The target was a UspA domain-containing protein from Mesangiospermae.

Target sequence: MGEKPVMVVGLDDSEYSFYALEWTLEHLFRSSPPPFKLLIVHAKPTATSAIGLAGPGGADVLPYVEADLRKISSRIAEKAKKICSAKSVNDVVVEIAEGDARSVLCDAVEKHHASMLVVGSHGYGVLKRAVLGSVSDYCAHHTHCSVMIVKRPKIKA

Starting binder sequence: MKKPYLSIDGDDIELPESEDKRFVFIIDPDDNKLYVFGYEGDGVLAKIYDLSNLSKPLEVEYIPLLN

The two are predicted to dock like this:
């Protein structure tokens, strides 16, 4: 009976994260029913964190920075929903949480008991320590979760 | 028939049976490769697949755990 494992896809406002989402939908969500429940998570920086090094006058700009961050987050969520709908994946949840990306993603994995976390990466050579010591190692200490890193293809110059 | 698997483009990749194991997957479209890393014994088992043919790995390498 029907409890699917949960997959979390981390999104920010980067081509790398959106490529990872599109790759995931194209290659991992081909069956009907889909093999995972899809949860898309975006970590929004705090307004204070975004301007914490600004010095005097920082408080005066906080409302404008906060409004911009919310606007960016709404745009990310809307784009994510459009991408999913275009691939006929409509049973999707988009969560926005404020904080550091590693903490937000690991908290989401733990909260939802996710079995897989997908993130985008520009990528470099494959080294065991570098791969295992990044987001996957942080999450491994907090949850029982695998990590998938999707590299974006390079564009020929 | 294996319990845990990952399906890519409808092809099943068998994962080792263990509740305690965590895997790292790397998808490299430029090289058309899938890398699968998992803890095994006192190290890491690395499997490299051709994304166009996931029926068996191209390479399998065991990497001892570093201190």
């Amino acid at each position: 009976m029907g409890e699917k494992p949960v997959m979390v896809v981390g999104l920010d406002d980067s081509e790398y994260s959106f490529y990872a989402l599109e790759w995931t939908l194209e290659h991992l969500f081909r069956s009907s029913p889909p093999p995972f429940k899809l949860l898309i998570v975006h970590a929004k920086p705090t307004a204070t964190s975004a301007i914490g090094l600004a010095g005097p006058g920082g408080a005066d700009v906080l409302p404008y920075v906060e409004a911009d961050l919310r606007k960016i987050s709404s745009r990310i969520a809307e784009k994510a929903k459009k991408i999913c709908s275009a691939k006929s994946v409509n049973d999707v949840v988009v969560e926005i949480a404020e904080g550091d990306a590693r903490s937000v993603l690991c908290d989401a994995v733990e909260k939802h008991h996710a079995s897989m976390l997908v993130v985008g990466s520009h990528g470099y050579g494959v080294l065991k320590r570098a791969v295992l010591g990044s987001v996957s190692d942080y999450c491994a200490h907090h949850t029982h979760c695998s990590v998938m890193i999707v590299k974006r293809p390079k564009i020929k110059a | 028939m294996k319990k845990p698997y990952l399906s890519i483009d409808g092809d099943d990749i068998e994962l080792p049976e263990s509740e305690d194991k965590r895997f790292v997957f790397i998808i490299d479209p430029d090289d058309n490769k899938l890398y699968v890393f998992g803890y095994e014994g006192d190290g890491v088992l690395a499997k490299i697949y051709d994304l166009s043919n996931l029926s068996k790995p191209l390479e399998v390498e065991y990497i001892p755990l570093l201190n």

Structures and outcomes alike were computed rather than measured, so every effect on binding is a prediction.

The first variant changed binder Arg22 to Lys and Gly38 to Ala. Arg22, in a loop, had rested against target Ala140 and His144 and hydrogen-bonded to the backbone of Thr143, while strand residue Gly38 had no steady target contact. The variant ranked higher than the starting design and became the current lead. Lys22 hydrogen-bonded to the backbone of target Cys139 and His142, and binder Phe37, Tyr39 and Ile63 gained contacts with target Val131, Cys139 and Leu132, respectively. Closer packing along this target helix may have helped, though neither substitution was tested alone.

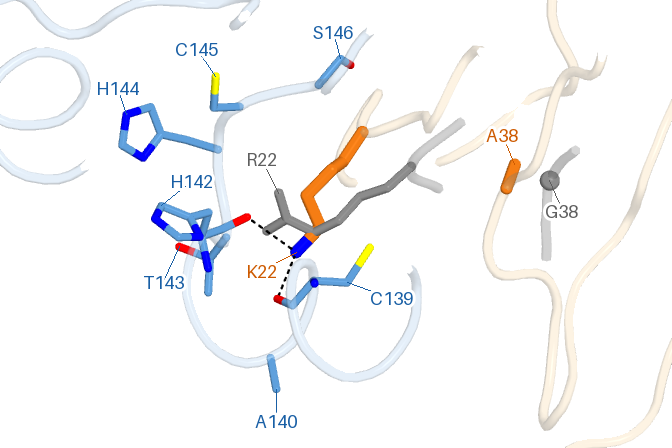
Arg22 to Lys and Gly38 to Ala are shown with target Cys139, His142 and Thr143, with old side chains gray, new ones orange and target residues blue. The close-ups each come from a single predicted structure, whose polar contacts are dashed; only those that persist from model to model count as bonds in the text.

Next, binder Leu6 was changed to Ile and Asp9 to Glu. Leu6, on the first strand, had grazed target Met116 and Met148; loop residue Asp9 had hydrogen-bonded to target His27 and formed a salt bridge with Arg30. This pair ranked lower than the current lead and was dropped. The new residues kept nearly all those interactions, so the contacts offered little explanation.

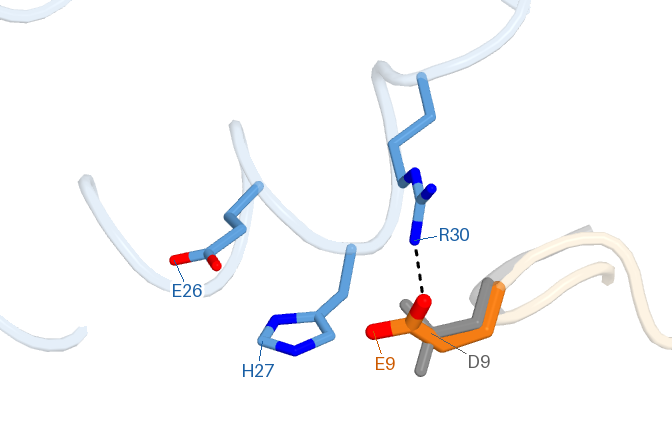
Asp9 to Glu is shown beside target Glu26, His27 and Arg30.

Four substitutions in the binder's strands came together: Ser7 to Ile, Asp12 to Ile, Phe23 to Tyr and Tyr39 to Arg. Ser7 had brushed target His27 and Leu28, Asp12 had no steady partner, and the Phe23 backbone had hydrogen-bonded to target Ser146 and Val147. Tyr39 had hydrogen-bonded to target Ser136 and leaned on Cys139. The combination ranked higher, and all four were carried forward. Tyr23 kept the backbone bonds, Arg39 only skimmed target Cys139, and binder Tyr35 reached target Leu127, while Lys22 lost its hydrogen bonds. These contacts did not readily explain the gain.

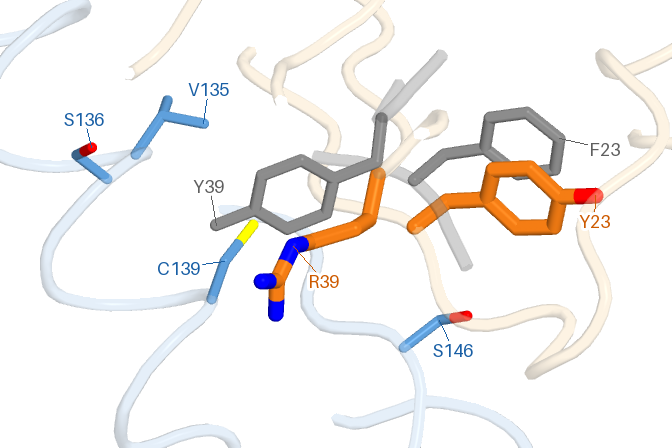
Phe23 to Tyr and Tyr39 to Arg appear with target Ser136, Cys139 and Ser146.

The next variant changed binder Ile8 to Val and Leu51 to Ala. Ile8, on the first strand, had nestled against Trp23 and Leu28 of a target helix, and loop residue Leu51 had just reached the same tryptophan. It ranked lower and was set aside. Val8 retained only target Leu28, and Ala51 made no steady contact. The smaller side chains may have filled this hydrophobic region less well, but their effects could not be separated.

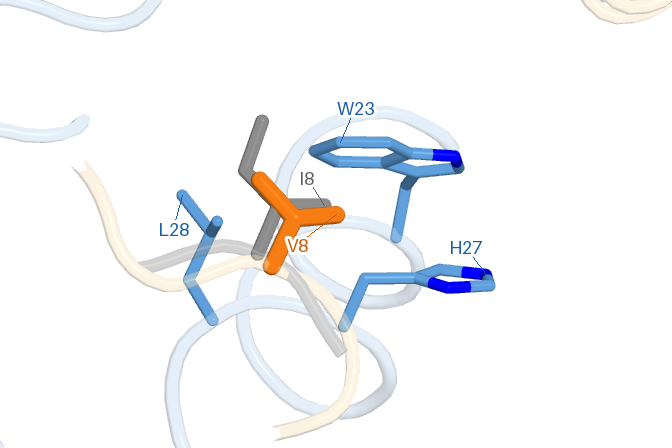
Ile8 to Val is drawn with target Trp23, His27 and Leu28.

Binder Asp9 to Lys was then paired with Val44 to Met. Asp9 had engaged target His27 and Arg30, and strand residue Val44 had lightly touched target Cys139. The result ranked lower, leaving the current lead in place. Lys9 kept the backbone bond to His27 but lost the other hydrogen bond and the salt bridge. Met44 reached target Leu132, while binder Ile8 and Tyr35 parted from target Trp23 and Leu127. A positive charge near Arg30 may have contributed to the decline.

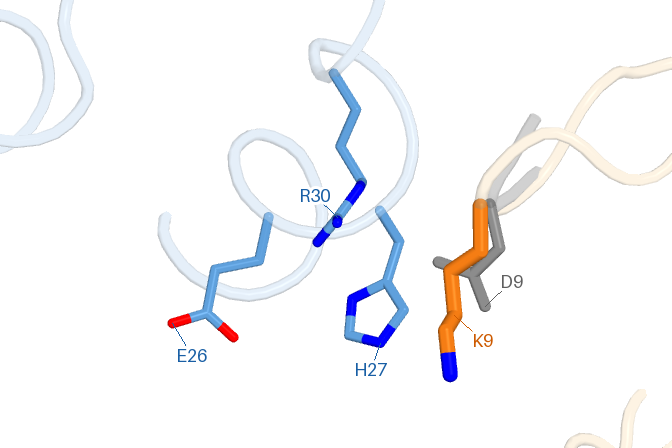
Asp9 to Lys is shown near target Glu26, His27 and Arg30.

Two strand positions in the binder changed next, Asp28 to Gln and Phe37 to Trp. Asp28 had formed a salt bridge with target Lys151, and Phe37 had lain against target Val131 and Val135. This variant ranked lower and was not kept. Gln28 still touched Lys151 but lacked the charge to pair with it, and Trp37 only grazed target Leu127 and Val131. The lost salt bridge, a poorer fit of the larger ring, or both probably outweighed contacts gained elsewhere.

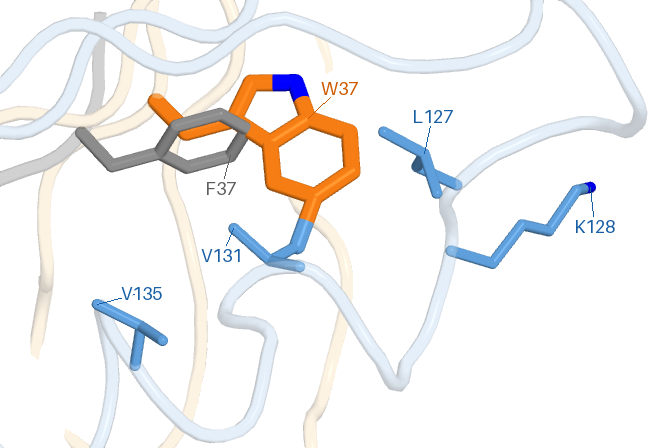
Phe37 to Trp appears with target Leu127, Lys128, Val131 and Val135.

Binder Met1 to Ser and Ile13 to Val altered the amino terminus and the second strand, where neither old residue had steadily touched the target. The variant ranked higher and became the current lead. The new residues made no steady contact either; elsewhere, binder Ile26 gained contact with target Lys151, and Ile8 lost target Trp23. The cause of the gain was unclear, but that Ile8 contact appeared dispensable.

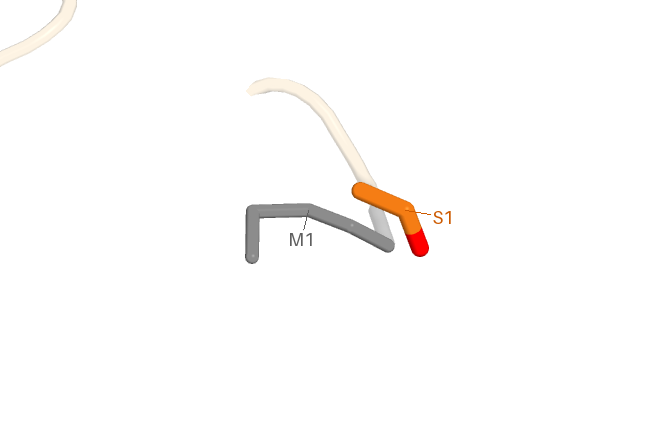
Met1 to Ser is shown, with no target residue close enough to draw.

Another variant combined binder Asp28 to Leu, Pro29 to Asp, Asp31 to Glu and Glu61 to Phe. Asp28 had paired with target Lys151. In the following loop, Pro29 had sat against target Tyr19, Lys151 and Pro153, and Asp31 had brushed target Val126; strand residue Glu61 had no steady contact. The variant ranked far lower and was discarded. The binder could not be placed reliably, so its new contacts were unknown. Removing both a salt bridge and a rigid, well-packed proline was a plausible cause.

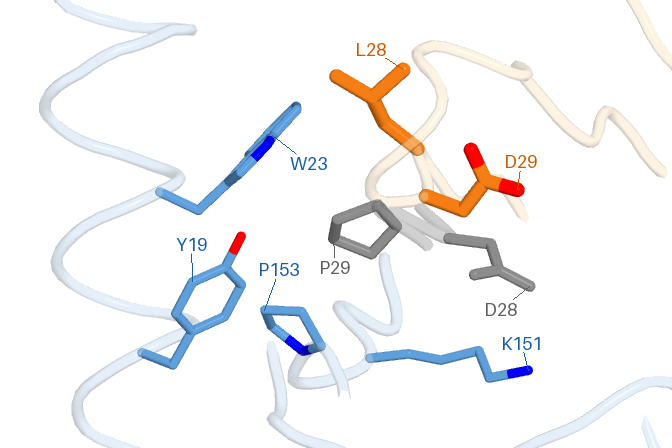
Pro29 to Asp and Asp28 to Leu are laid onto the earlier design's pose beside target Tyr19, Trp23, Lys151 and Pro153.

Binder Tyr5 to Phe and Lys33 to Leu involved strand residues without steady target contacts. The ranking stayed about the same, and neither was adopted. Both new side chains also stayed clear of the target, so their greater hydrophobicity presumably added nothing to the interface.

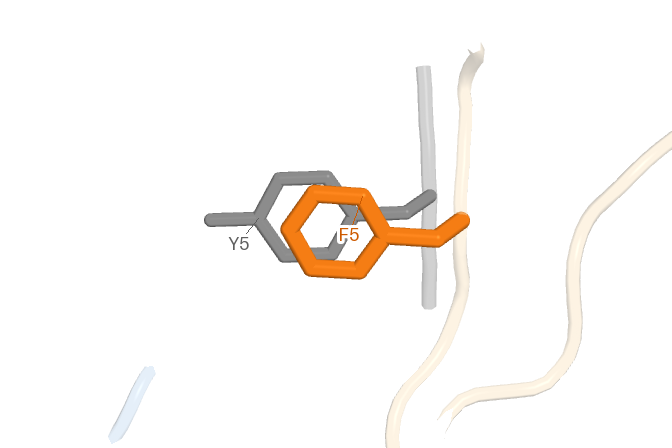
Tyr5 to Phe is drawn with no target residue nearby.

Next came binder Asp9 to Asn and Ile27 to Thr. Asp9 had hydrogen-bonded to target His27. Ile27, on the third strand, had fitted against target Trp23, Met148 and Val150 while its backbone paired with Ile149 and Lys151. These substitutions ranked lower and were dropped. Backbone bonds survived at both sites, but Asn9 lost its other hydrogen bond, Thr27 packed only against the tryptophan, and binder Pro29 lost target Tyr19. A small polar threonine probably suited this hydrophobic patch poorly, although Asn9 may have shared the blame.

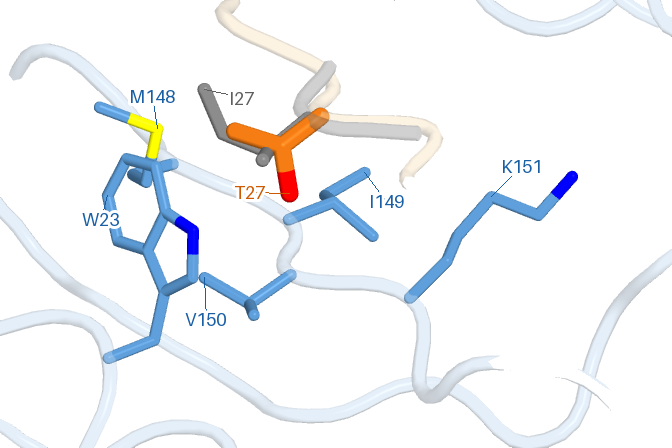
Ile27 to Thr is shown with target Trp23, Met148 and Val150.

Binder Lys3 to Arg and Ser52 to Asp changed loop residues that had no lasting contact with the target. The variant ranked about level with the current lead, which was retained. Neither new residue found a partner. Binder Val24, Phe37 and Ile63 lost contacts with target Val135 or Leu132, suggesting some tolerance in the packing there.

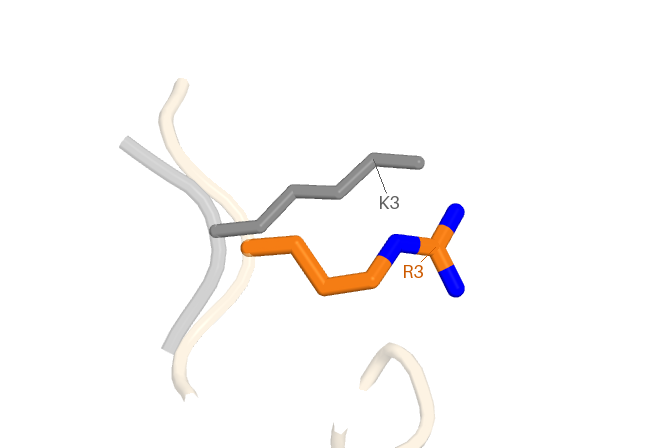
Lys3 to Arg appears without any target residue in range.

The binder's third strand then received Tyr23 to Val, Phe25 to Met, Ile27 to Glu and Asp28 to Glu. This stretch had paired its backbone with target Val147, Ile149 and Lys151. Phe25 had covered target Met116 and Met148, Ile27 had met target Trp23, Met148 and Val150, and Asp28 had supplied the salt bridge. The variant ranked far lower and was rejected. Backbone pairing and the salt bridge persisted, but the pose shifted, Glu27 lost Met148 and Val150, and binder Val24, Pro29 and Asp30 each lost packing. A charge on the hydrophobic patch was a likely contributor, though it was not tested alone.

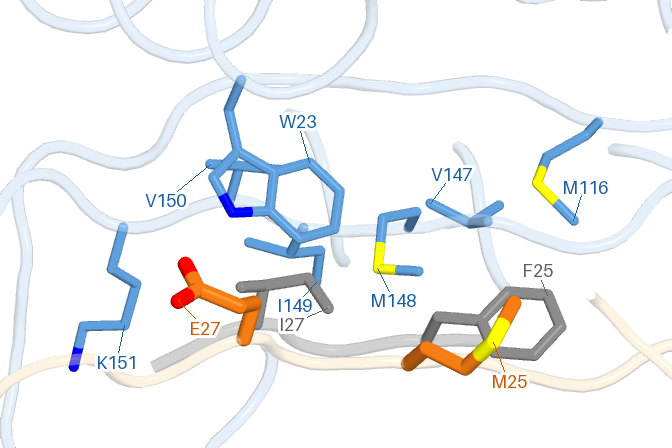
Phe25 to Met and Ile27 to Glu are drawn with target Trp23, Met116, Met148 and Val150.

Binder Tyr5 to Phe returned alongside Leu58 to Ile, both at strand positions without steady target contact. The ranking was essentially unchanged, and the current lead stood. Neither replacement engaged the target, which probably explained why these conservative substitutions mattered little.

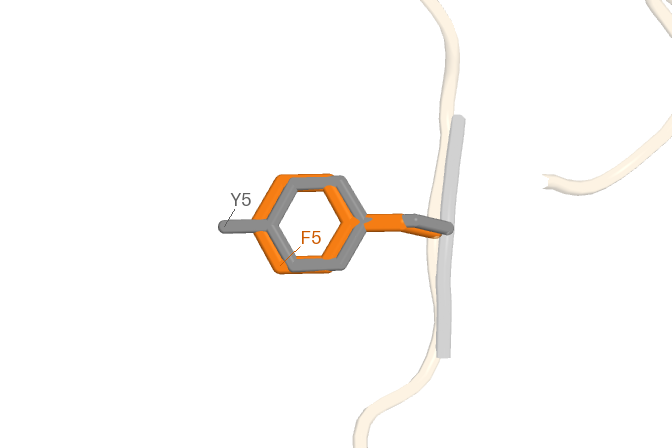
Tyr5 to Phe is shown with no target residue near enough to include.

In the binder's terminal loops, Lys2 to Pro and Leu66 to Asn replaced residues that had no steady target partners. This variant ranked about the same and was not carried forward. The new residues stayed off the target, while binder Lys22 and Arg39 gained hydrogen bonds to target Cys139 and Ser136, respectively. Extra modeled bonds thus did not guarantee a higher rank.

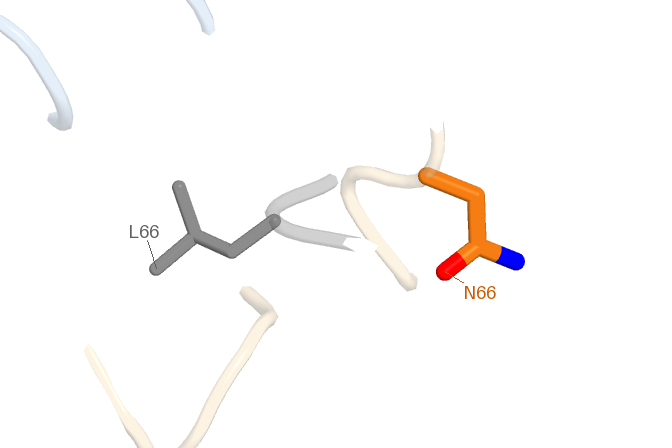
Leu66 to Asn is shown with the old binder laid onto the new pose and no target residue nearby.

A further variant carried binder Leu6 to Phe, Val24 to Thr, Ile27 to Leu and Asp30 to Ile. Leu6 had grazed target Met116 and Met148, strand residue Val24 had rested on target Val135 and Cys139, and Ile27 had occupied its hydrophobic patch. Loop residue Asp30 had touched target Pro153 and hydrogen-bonded to the Lys154 backbone. The set ranked far lower and was discarded. Phe6 packed against target Leu28, Phe36 and both methionines, but Thr24 made only faint contacts, Leu27 lost Met148, and Ile30 lost the hydrogen bond. The added packing apparently could not offset losses along the third strand and its adjoining loop.

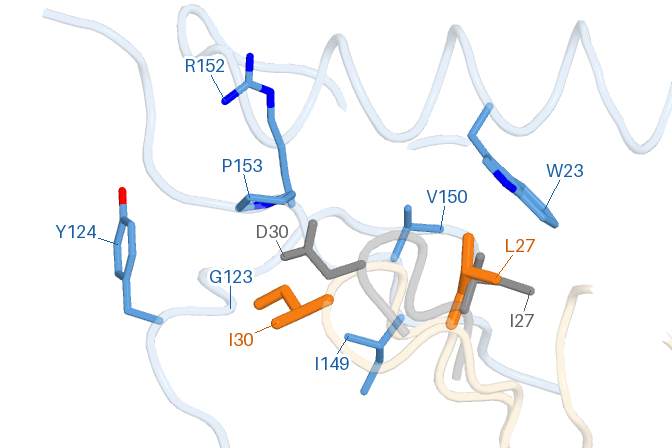
Ile27 to Leu and Asp30 to Ile appear with target Trp23, Val150 and Pro153.

Binder Lys2 to Pro and Tyr5 to Phe were then tried together; neither original residue had steadily contacted the target. The pair ranked about even with the current lead and was not adopted. Both positions remained off the interface, consistent with their earlier tolerance of these substitutions.

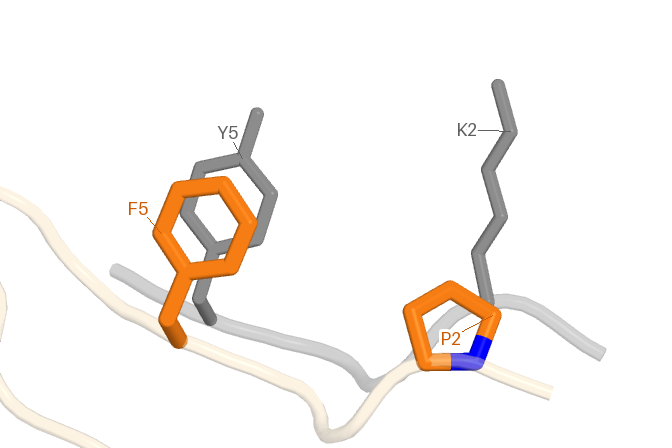
Lys2 to Pro and Tyr5 to Phe are drawn with no target residue in range.

Binder Tyr23 to Gln was combined with Ile63 to Asn. The Tyr23 backbone had bonded to target Ser146 and Val147, and Ile63, on the sixth strand, had leaned on target Leu132. This variant ranked far lower and was dropped. Gln23 kept the backbone bonds, but Asn63 had no steady contact. The pose shifted, binder Ile8 lost target Leu28, and Ile7 replaced Asp9 as the backbone partner of target His27. Either polar replacement may have disturbed packing that positioned the binder.

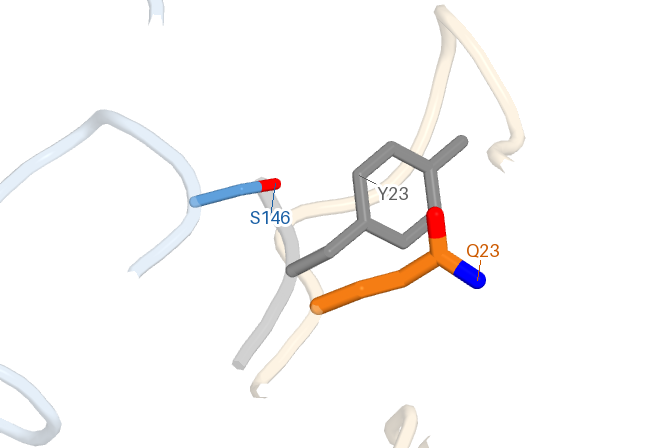
Tyr23 to Gln is shown beside target Ser146.

Next were binder Phe37 to Tyr and Leu65 to Tyr. Phe37 had lain against target Leu132 and Val135, and loop residue Leu65 against target Ser136. The ranking hardly moved, so the current lead stayed. Tyr37 only brushed target Lys128, Tyr65 made no steady contact, and binder Ile63 lost target Leu132. These particular contacts seemed less important than their presence suggested.

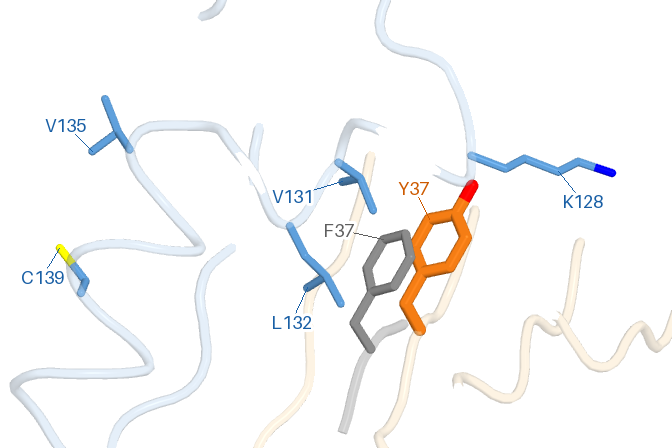
Phe37 to Tyr appears with target Lys128, Leu132 and Val135.

Binder Leu6 to Asp was paired with Phe37 to Gln. Leu6 had skimmed target Met116 and Met148, while Phe37 had contacted target Leu132 and Val135. The variant ranked far lower and was not kept. In a shifted pose, Asp6 made no steady contact, Gln37 hydrogen-bonded to the backbone of target Ala130, and binder Val24 and Ile63 lost target Val135 and Leu132. Because similar contact losses had been tolerated before, the likelier problem was charged or strongly polar groups in hydrophobic surroundings.

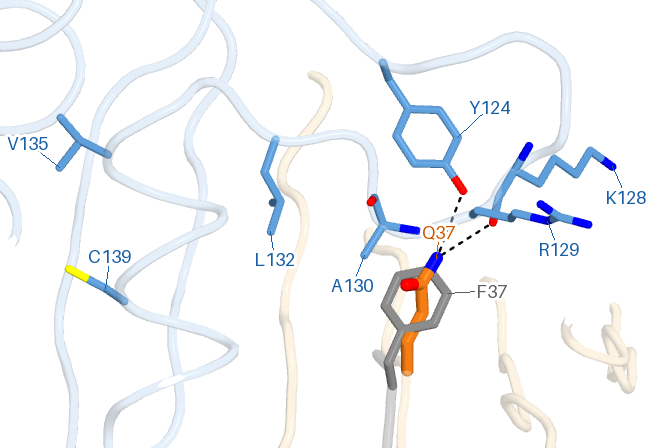
Phe37 to Gln is drawn with target Ala130, Leu132 and Val135.

The best design overall was the seventh variant, which ranked far higher than the start and had a confidently predicted interface. It carried Met1 to Ser, Ser7 to Ile, Asp12 to Ile, Ile13 to Val, Arg22 to Lys, Phe23 to Tyr, Gly38 to Ala and Tyr39 to Arg.

Final binder sequence: SKKPYLIIDGDIVELPESEDKKYVFIIDPDDNKLYVFAREGDGVLAKIYDLSNLSKPLEVEYIPLLN

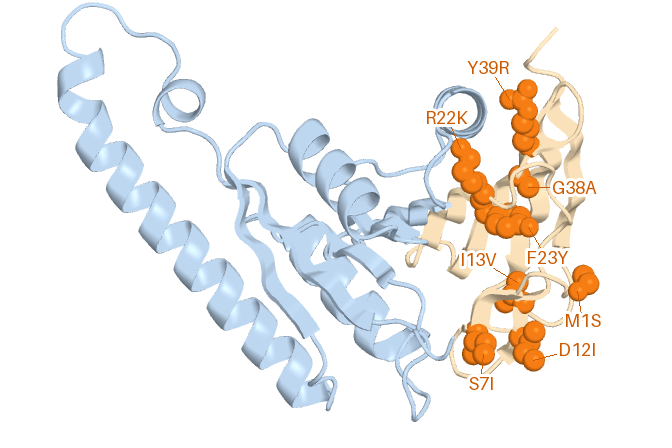
The whole final complex is shown with the target pale blue, the binder pale orange and side chains that differ from the start as orange spheres.

For this target, the predictions favored a binder strand whose backbone at positions 23, 25 and 27 paired with target Val147, Ile149 and Lys151. Pairing alone was not enough. The higher-ranking binders had an aromatic residue at 23, Val24 toward the target helix, Phe25 over target Met116 and Met148, and Ile27 against target Trp23, Met148 and Val150. They also kept Asp28 opposite target Lys151, Pro29 beside target Tyr19 and Pro153, and Asp30 bonded to the backbone of target Lys154.

On the flanks, the predictions favored binder Ile8 against target Leu28 and Asp9 at target His27, along with Leu6, Ile63 and either Phe or Tyr at 37. Substitutions away from the interface were mostly neutral. Although every variant carried several substitutions, the rankings argued against polar replacements at binder positions 6, 24, 27 and 63, against Gln or Trp at 37, and against replacing the aspartates at 9, 28 and 30.